# Designing a minibinder for a PilZ domain

A binder for this site has to cover a strand surface where greasy side chains lie among acidic and basic ones. Burying the former can pay, but burying a charge without a partner is costly. The target is a PilZ domain-containing protein from Desulfoluna, and the binder has 77 residues.

Target sequence: MEKRKHARFNSTNLLSYACVNAENTVVQQGMGKTLDVSEGGILLETHVPIDPSHRVQLDIGFRDDVVEMTGDVAYTRTGETGRSESGIRFGEHSEKDHEVLLKFIEGFQKV

Starting binder: MPLVIRYYLVMVAKKGRRRREVELTPEDLEDVREAARERNPEAARRVERVVASGRDSEVLFSLPGQPAFILRKEVLQ

The two are predicted to dock like this:
Amino acid sequence: MEKRKHARFNSTNLLSYACVNAENTVVQQGMGKTLDVSEGGILLETHVPIDPSHRVQLDIGFRDDVVEMTGDVAYTRTGETGRSESGIRFGEHSEKDHEVLLKFIEGFQKV
Amino acid sequence: MPLVIRYYLVMVAKKGRRRREVELTPEDLEDVREAARERNPEAARRVERVVASGRDSEVLFSLPGQPAFILRKEVLQ
Repeated sequence: MEKRKHARFNSTNLLSYACVNAENTVVQQGMGKTLDVSEGGILLETHVPIDPSHRVQLDIGFRDDVVEMTGDVAYTRTGETGRSESGIRFGEHSEKDHEVLLKFIEGFQKV
Repeated sequence: MPLVIRYYLVMVAKKGRRRREVELTPEDLEDVREAARERNPEAARRVERVVASGRDSEVLFSLPGQPAFILRKEVLQ
């Protein structure tokens, strides 16, 4: 990801997430910070660790378009601040959902 | 009897539909306060009106190209 310098909105990219078990039951919900994002996945920082056995649902938004992206935990680690960092690999999703993701990525990468 | 205060972050589509409401930890709330200060002084004032005063909720981020984020407070007895 290209680092932003003096981005127009200069704000942390917050999003909400839910962790779902094999029975499709939400077992954890929270807020996270987007540290990095690409077409294939997102690096999410959270205060509460994400169990890598769960699928993660993320609310990805741009303007009036808010879509739910689902992914698997590719890895987790403890970041330099002591917070949890989870790499989430996006699963299959529609072209319409993908278009919103691309707009989200563009907004995240603006300088 | 002590009051219990809980904070929630809500992402809302343009037509007012809520997408997801998540309870914030104290650390999450501090992250919201920081994000609002980084955005602009008005966003920061809106967060503080919920946190430090009697306001139950405020729209924090309602800018072109972003969905609305609402900070909501619930007081339990």

All structures and binding effects here are computational predictions, with no experimental measurement behind them. Each variant is built on the working design, the best so far, and compared with it. Mutations are always in the binder.

## The first helix and the flanking loops

Can E38D with P67L be expected to help binding? Binder E38, on the first helix, only grazes target residues F9 to T12, while the loop residue P67 rests on target G61, F62 and V66. No, the pair is predicted to be detrimental, and no reliable bound structure emerges. Proline may hold the loop in a shape that leucine cannot, though the shortened acid could share the blame.

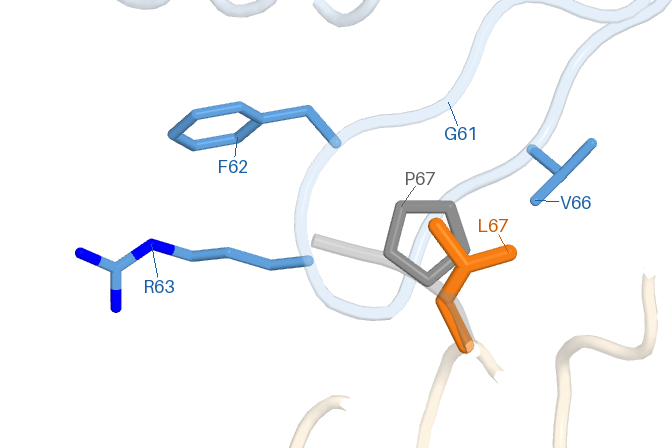
P67L is shown near target G61, F62, R63 and V66, with the old side chain gray, the new one orange and target residues blue. In every panel, a dashed line is a polar contact in that particular model; a bond that most other predictions lack is treated as absent in the text.

How does R39K look, given that this helix arginine lies against target S11? Unremarkable, with predicted binding unchanged. The lysine hardly reaches the serine, and binder V22 picks up target Q29. The arginine's contact seems to be worth little, and the starting design stays.

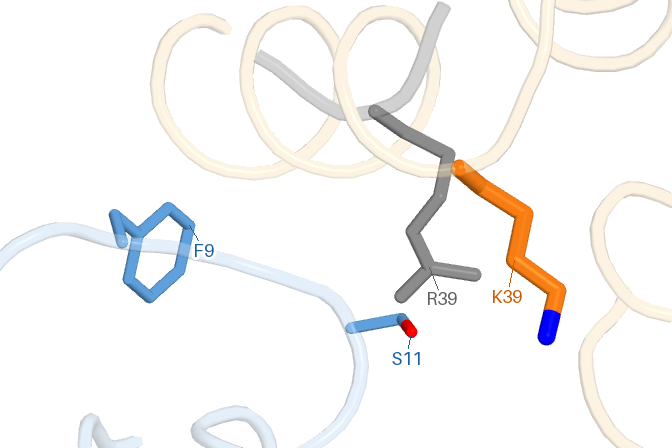
R39K is shown with target F9 and S11.

What should we expect from Q66E, at a loop glutamine that just brushes target F9 and R63? Probably unchanged binding. The pose shifts: the glutamate hydrogen-bonds to target S11, its backbone pairs with that of target R63, and binder K15 and R18 find hydrogen bonds to target D64 and V66. New contacts need not add up to a gain, and the mutation is set aside.

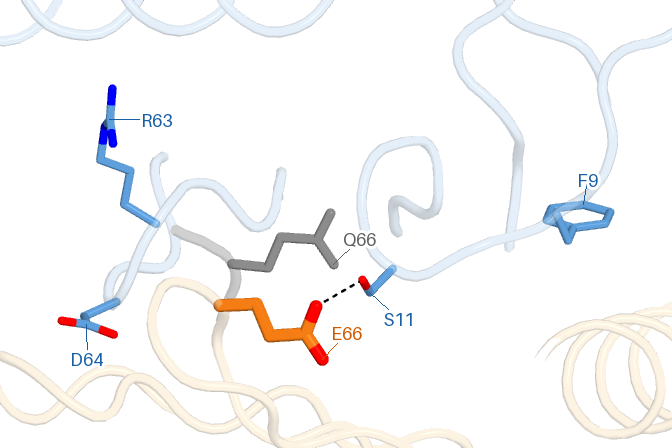
Q66E is shown with target F9, S11, R63 and D64.

Suppose a colleague thinks that E27W with D31F will weaken binding. Both helix residues touch target H47, and D31 also hydrogen-bonds to it and forms salt bridges with target K33 and R83. Is the colleague right? Yes, according to the prediction, which finds no dependable pose. Aromatic rings cannot replace those salt bridges and may crowd the site, but the two effects cannot be separated.

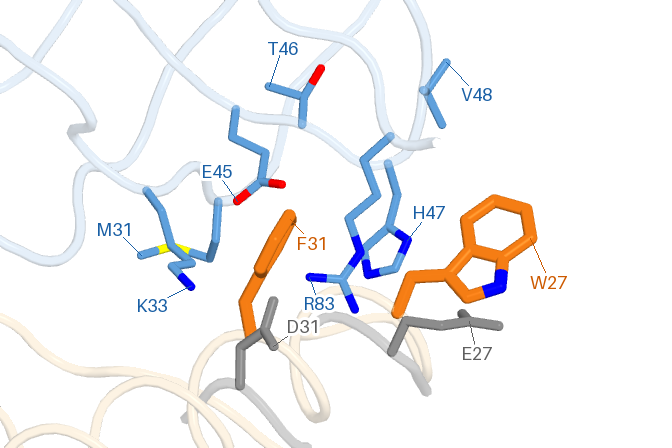
D31F and E27W are shown with target residues including K33, H47 and R83.

Is R19Q with D31K likely to be beneficial? Binder R19 lies in a loop against target V66, and D31 sits in the basic patch just described. No, it is predicted to be harmful, and the model cannot place the binder with confidence. Repulsion between the new lysine and target K33 and R83 is a plausible cause, although R19Q is not tested alone.

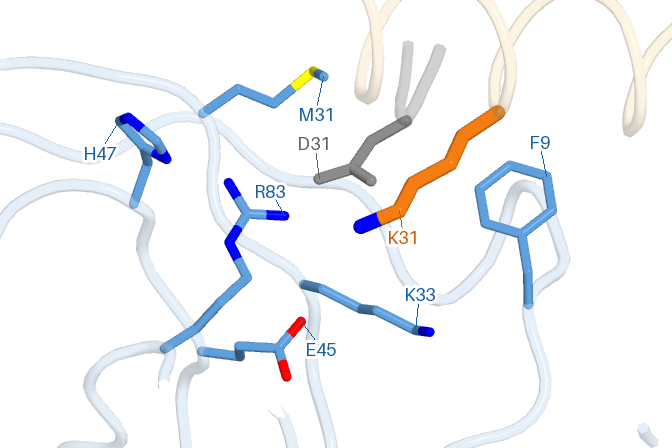
D31K is shown with target residues including K33, H47 and R83.

How does D31F look when combined with R20Y? Besides the salt bridges of D31, this involves the loop residue R20, which touches target S16 and pairs with the target acids D59 and E68. Very poor: predicted binding deteriorates sharply, with no trustworthy pose. Removing charge partners from two separate patches probably costs more than the rings can repay.

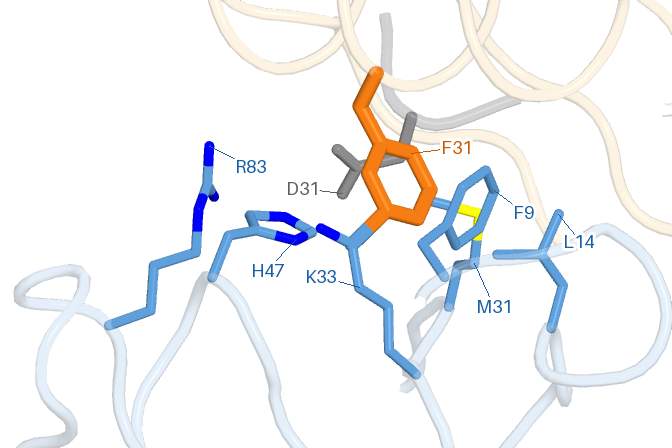
D31F is shown with target residues including M31, K33, H47 and R83.

## Around the target's V66 and M31

What is the expected outcome of R19Y with G65E? Binder R19 leans on target V66, and the loop glycine makes a backbone hydrogen bond with target R63. Probably improved binding, and this variant becomes the working design.

The tyrosine keeps the valine contact, while the glutamate keeps the backbone bond and adds packing against target F62. Binder R20 gains a hydrogen bond to target Q57 and packs less on D59. A ring may cover the valine better, and glutamate offers a side chain where there was none, but neither mutation can claim the gain alone.

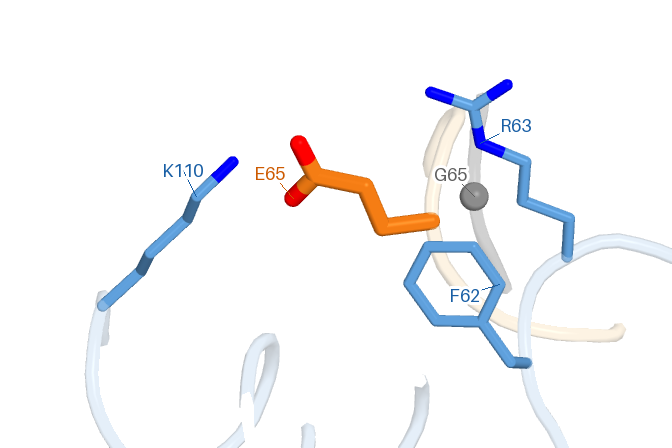
G65E is shown with target F62, R63 and K110.

Binder L9, on the first strand, and L24, in a loop, both press on target M31. Would a colleague be right that L9Y with L24F binds more poorly? No, predicted binding is comparable. Both rings stay on the methionine, and the tyrosine also reaches target S16. Elsewhere, binder R39 and Q66 gain hydrogen bonds to the target backbone. The patch apparently accepts larger hydrophobic groups without rewarding them, so the leucines remain.

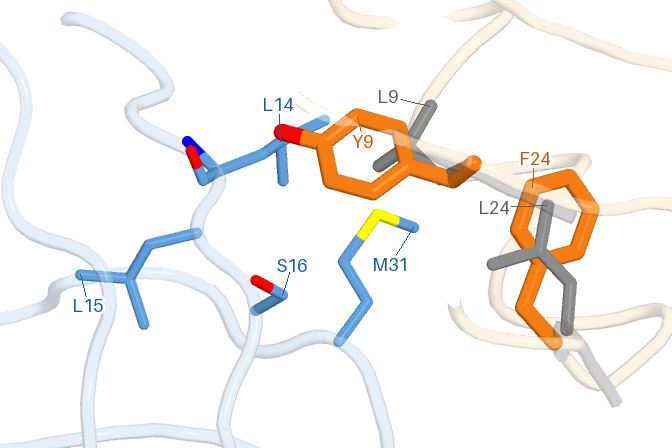
L9Y and L24F are shown with target L14, L15, S16 and M31.

Could E21S with D28M be beneficial? Binder E21, in a loop, skims target Q29, and D28, on the helix, lies against target M31. No, the prediction is unfavorable. The serine remains marginal, and the new methionine only glances off target Q29, G30 and M31. Binder L24 loses target M31 and V22 loses target S16, which suggests that the neighboring loop sits less snugly.

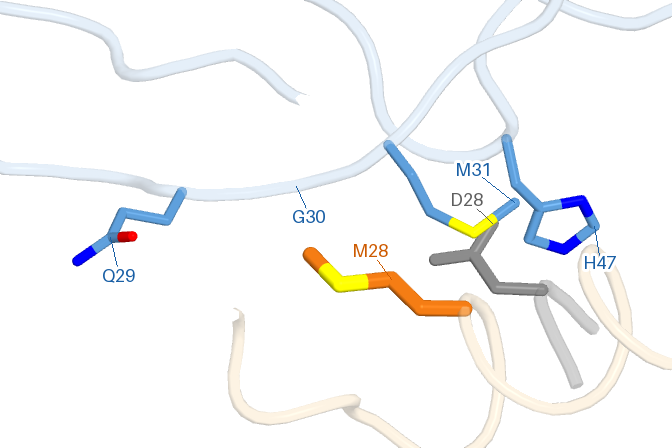
D28M is shown with target Q29, G30, M31 and H47.

How does E27Q with P67E look, when the glutamate rests on target H47 and the proline on target G61 and V66? Very poor, with a large predicted loss and no convincing bound structure. Both variants that replace P67 have fared badly, which fits a need for its compact, rigid ring. Each carries a second mutation, however, so that remains an inference.

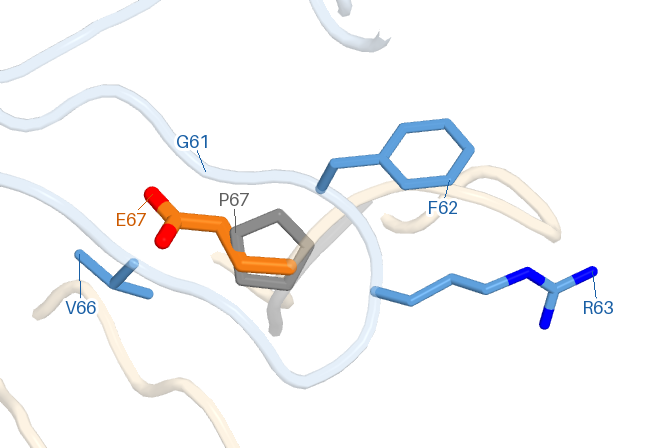
P67E is shown with target G61, F62, R63 and V66.

## The charged patches and the rim

What is the likely result of R20K with E38F? Binder R20 now touches target S16 and A18, hydrogen-bonds to Q57 and bridges D59 and E68, whereas binder E38 has no lasting contact. Probably diminished binding. The lysine retains only target D59, and the phenylalanine meets target F9. The thinner polar network may matter, but the new ring could be responsible too.

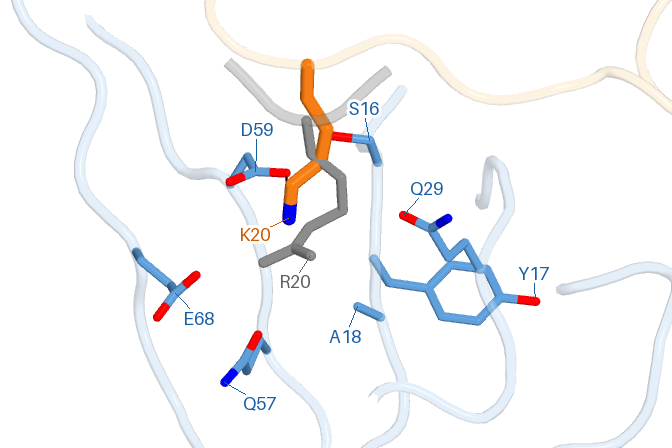
R20K is shown with target residues including Q57, D59 and E68.

A colleague doubts D28L with D31L, which replaces the aspartate on target M31 and the one paired with target K33 and R83. Is the doubt justified? Yes, binding is predicted to weaken. L28 packs on target M31 and H47, and L31 on target K33, T46 and R83, while binder E34 takes over the salt bridges. Binder R20, V22 and L24 all lose contacts, so the substitute charge pairing seems to come with a poorer fit along the loop.

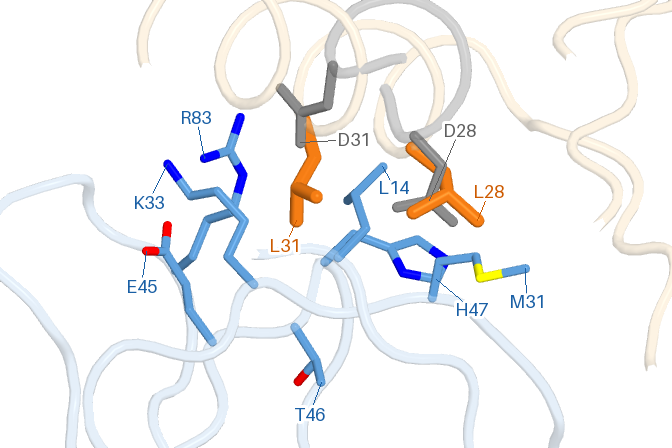
D31L and D28L are shown with target residues including M31, K33, H47 and R83.

Can R39K be expected to help in the present working design, where the arginine hydrogen-bonds to target S11? No, it is predicted to be inconsequential. The lysine makes no stable contact, and binder E38 settles against target R8. A hydrogen bond at the rim may gain little over one to water, and R39 is kept.

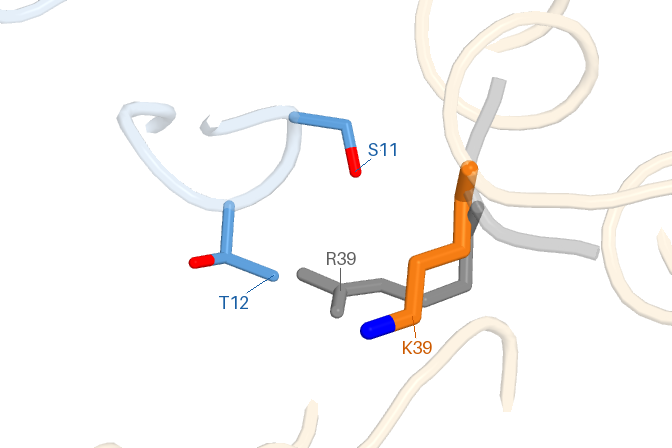
R39K is shown with target S11 and T12.

And how does Q66E look, now that the glutamine hydrogen-bonds to the backbone of target T12? Unremarkable again, as modelled binding holds level. The glutamate simply rests on the threonine, and binder D31 loses its packing on target K33. This position seems indifferent to amide or acid, so the glutamine stays.

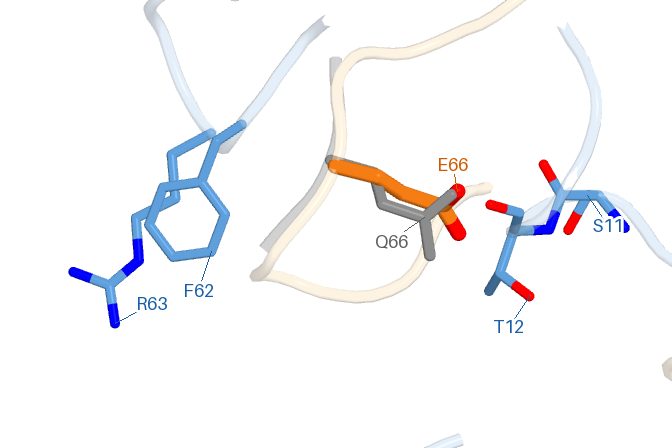
Q66E is shown with target S11, T12, F62 and R63.

## The strand face and its adjoining loops

What should come of E21M with V22I? Binder E21 scarcely meets target Q29, while V22 fits against target S16, G30 and M31. Probably weaker binding. The new methionine finds no steady partner, and the isoleucine trades target M31 for Q29. A larger residue may sit awkwardly over the target's glycine, but contacts are also gained elsewhere, and they do not clearly explain the loss.

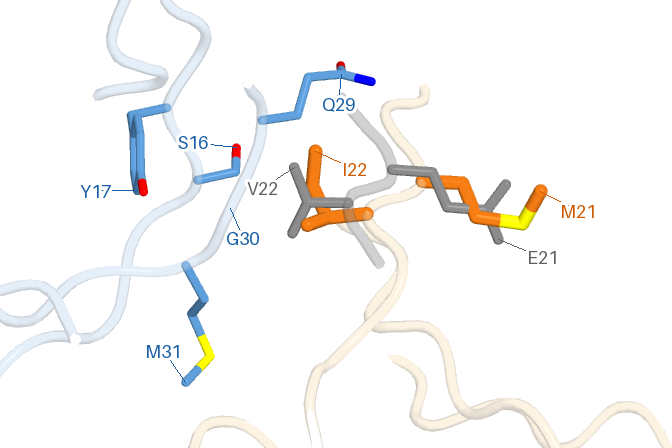
V22I and E21M are shown with target S16, Y17, Q29, G30 and M31.

Binder F61, on the third strand, makes only fleeting contact with target L14. Is a colleague right to expect poorer binding from F61T? No, the two are predicted to bind comparably. The threonine has no persistent contact, suggesting that the ring adds little to the interface. The working design is unchanged.

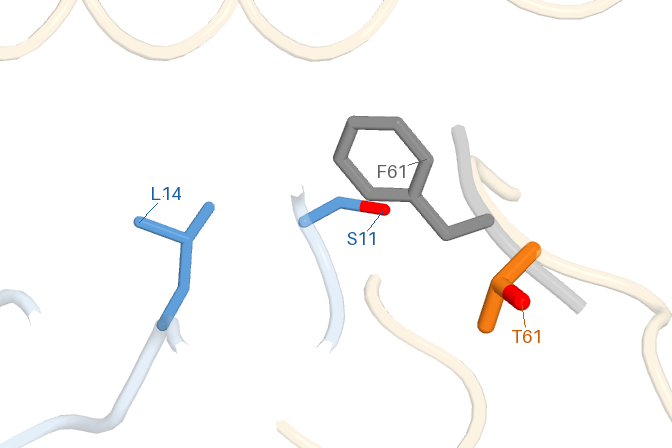
F61T is shown with target S11 and L14.

Should Y19F with R20W prove beneficial, given that the tyrosine covers target V66 and the arginine engages target Q57, D59 and E68? No, it is predicted to be detrimental. The phenylalanine loses steady contact, and the tryptophan lies on target S16 and D59 without the arginine's polar bonds. Binder V32 also leaves target M31. Unpaired target acids are a likely cost, though the missing tyrosine hydroxyl may count as well.

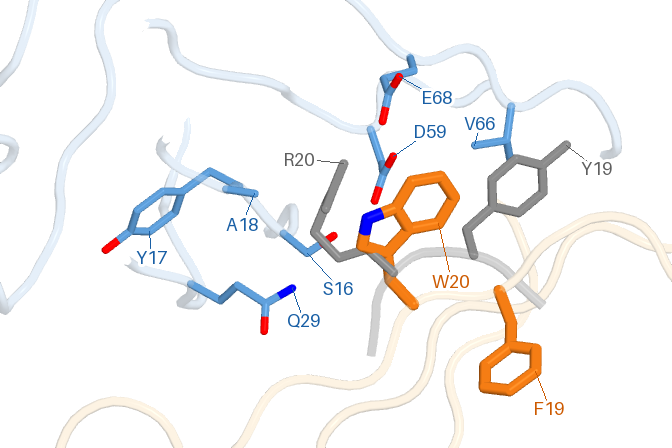
R20W and Y19F are shown with target residues including S16, D59, V66 and E68.

How does K14R look? This lysine, on the binder's first strand, packs on target D64 and pairs with it backbone to backbone. Very promising: predicted binding improves greatly, and the variant becomes the working design.

The arginine keeps the packing and backbone pairing and adds a salt bridge to target D65. Its longer reach and broad guanidinium group probably suit that acid better than lysine's amine does. Binder Y19 also gains target D59, L63 gains target L14, and R39 bonds to the backbone of target T12, hinting at better seating overall.

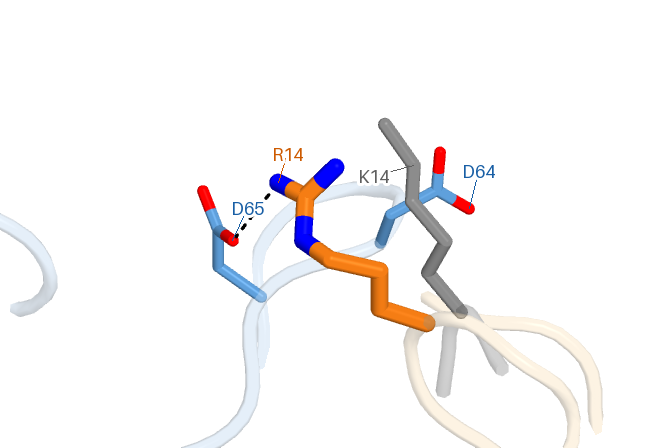
K14R is shown with target D64 and D65.

What is the expected outcome of R20K alone? The arginine currently touches target A18 and Q29, hydrogen-bonds to Q57 and pairs with D59 and E68. Probably unchanged binding. The lysine gives up Q57 but keeps both salt bridges and packs along target S16 to A18. In this setting, positive charge seems to matter more than which residue supplies it. R20 is retained.

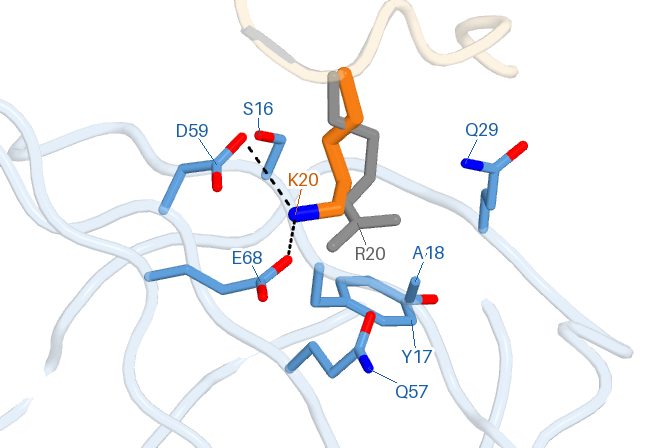
R20K is shown with target residues including S16, A18, D59 and E68.

## The whole interface

The best design carries K14R, R19Y and G65E. It has a confidently modelled interface and is predicted to bind far better than the start.

Final binder: MPLVIRYYLVMVARKGRRYREVELTPEDLEDVREAARERNPEAARRVERVVASGRDSEVLFSLPEQPAFILRKEVLQ

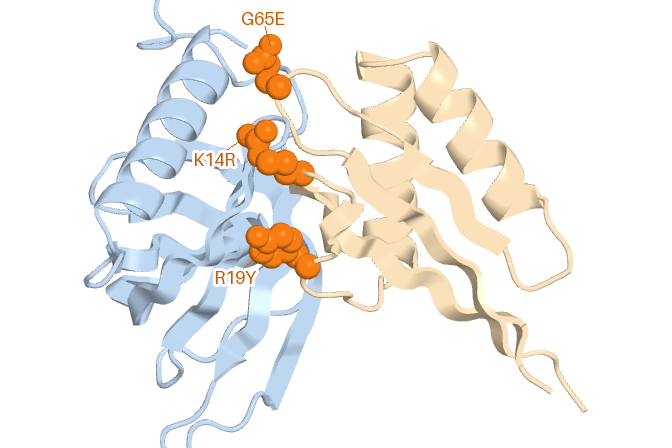
The final complex is shown with the target pale blue, the binder pale orange and the side chains that differ from the start as orange spheres.

The predictions favor a binder that answers each charged patch. Arginine at position 14 reaches target D65 and gives the clearest gain from a single mutation. Position 20 suits arginine or lysine, facing target D59 and E68, and position 31 suits aspartate, facing target K33, R83 and H47. Y19 and E65 are favored as a pair: in the final model, the tyrosine covers target V66 and bonds to its backbone, while the glutamate touches target F62 and forms a salt bridge with R63.

Between the charges, the models favor modest nonpolar side chains: binder L9, L24 and V32 on target M31, V22 over target G30, and M11 and P67 by target V66. Aromatic rings at 9 and 24 bring no predicted advantage, and the substitutions tried at 39, 61 and 66 make little difference. The changes to avoid, all judged from paired mutations, are removing the charge at 20, removing or reversing it at 31, replacing P67, making D28 hydrophobic and enlarging V22.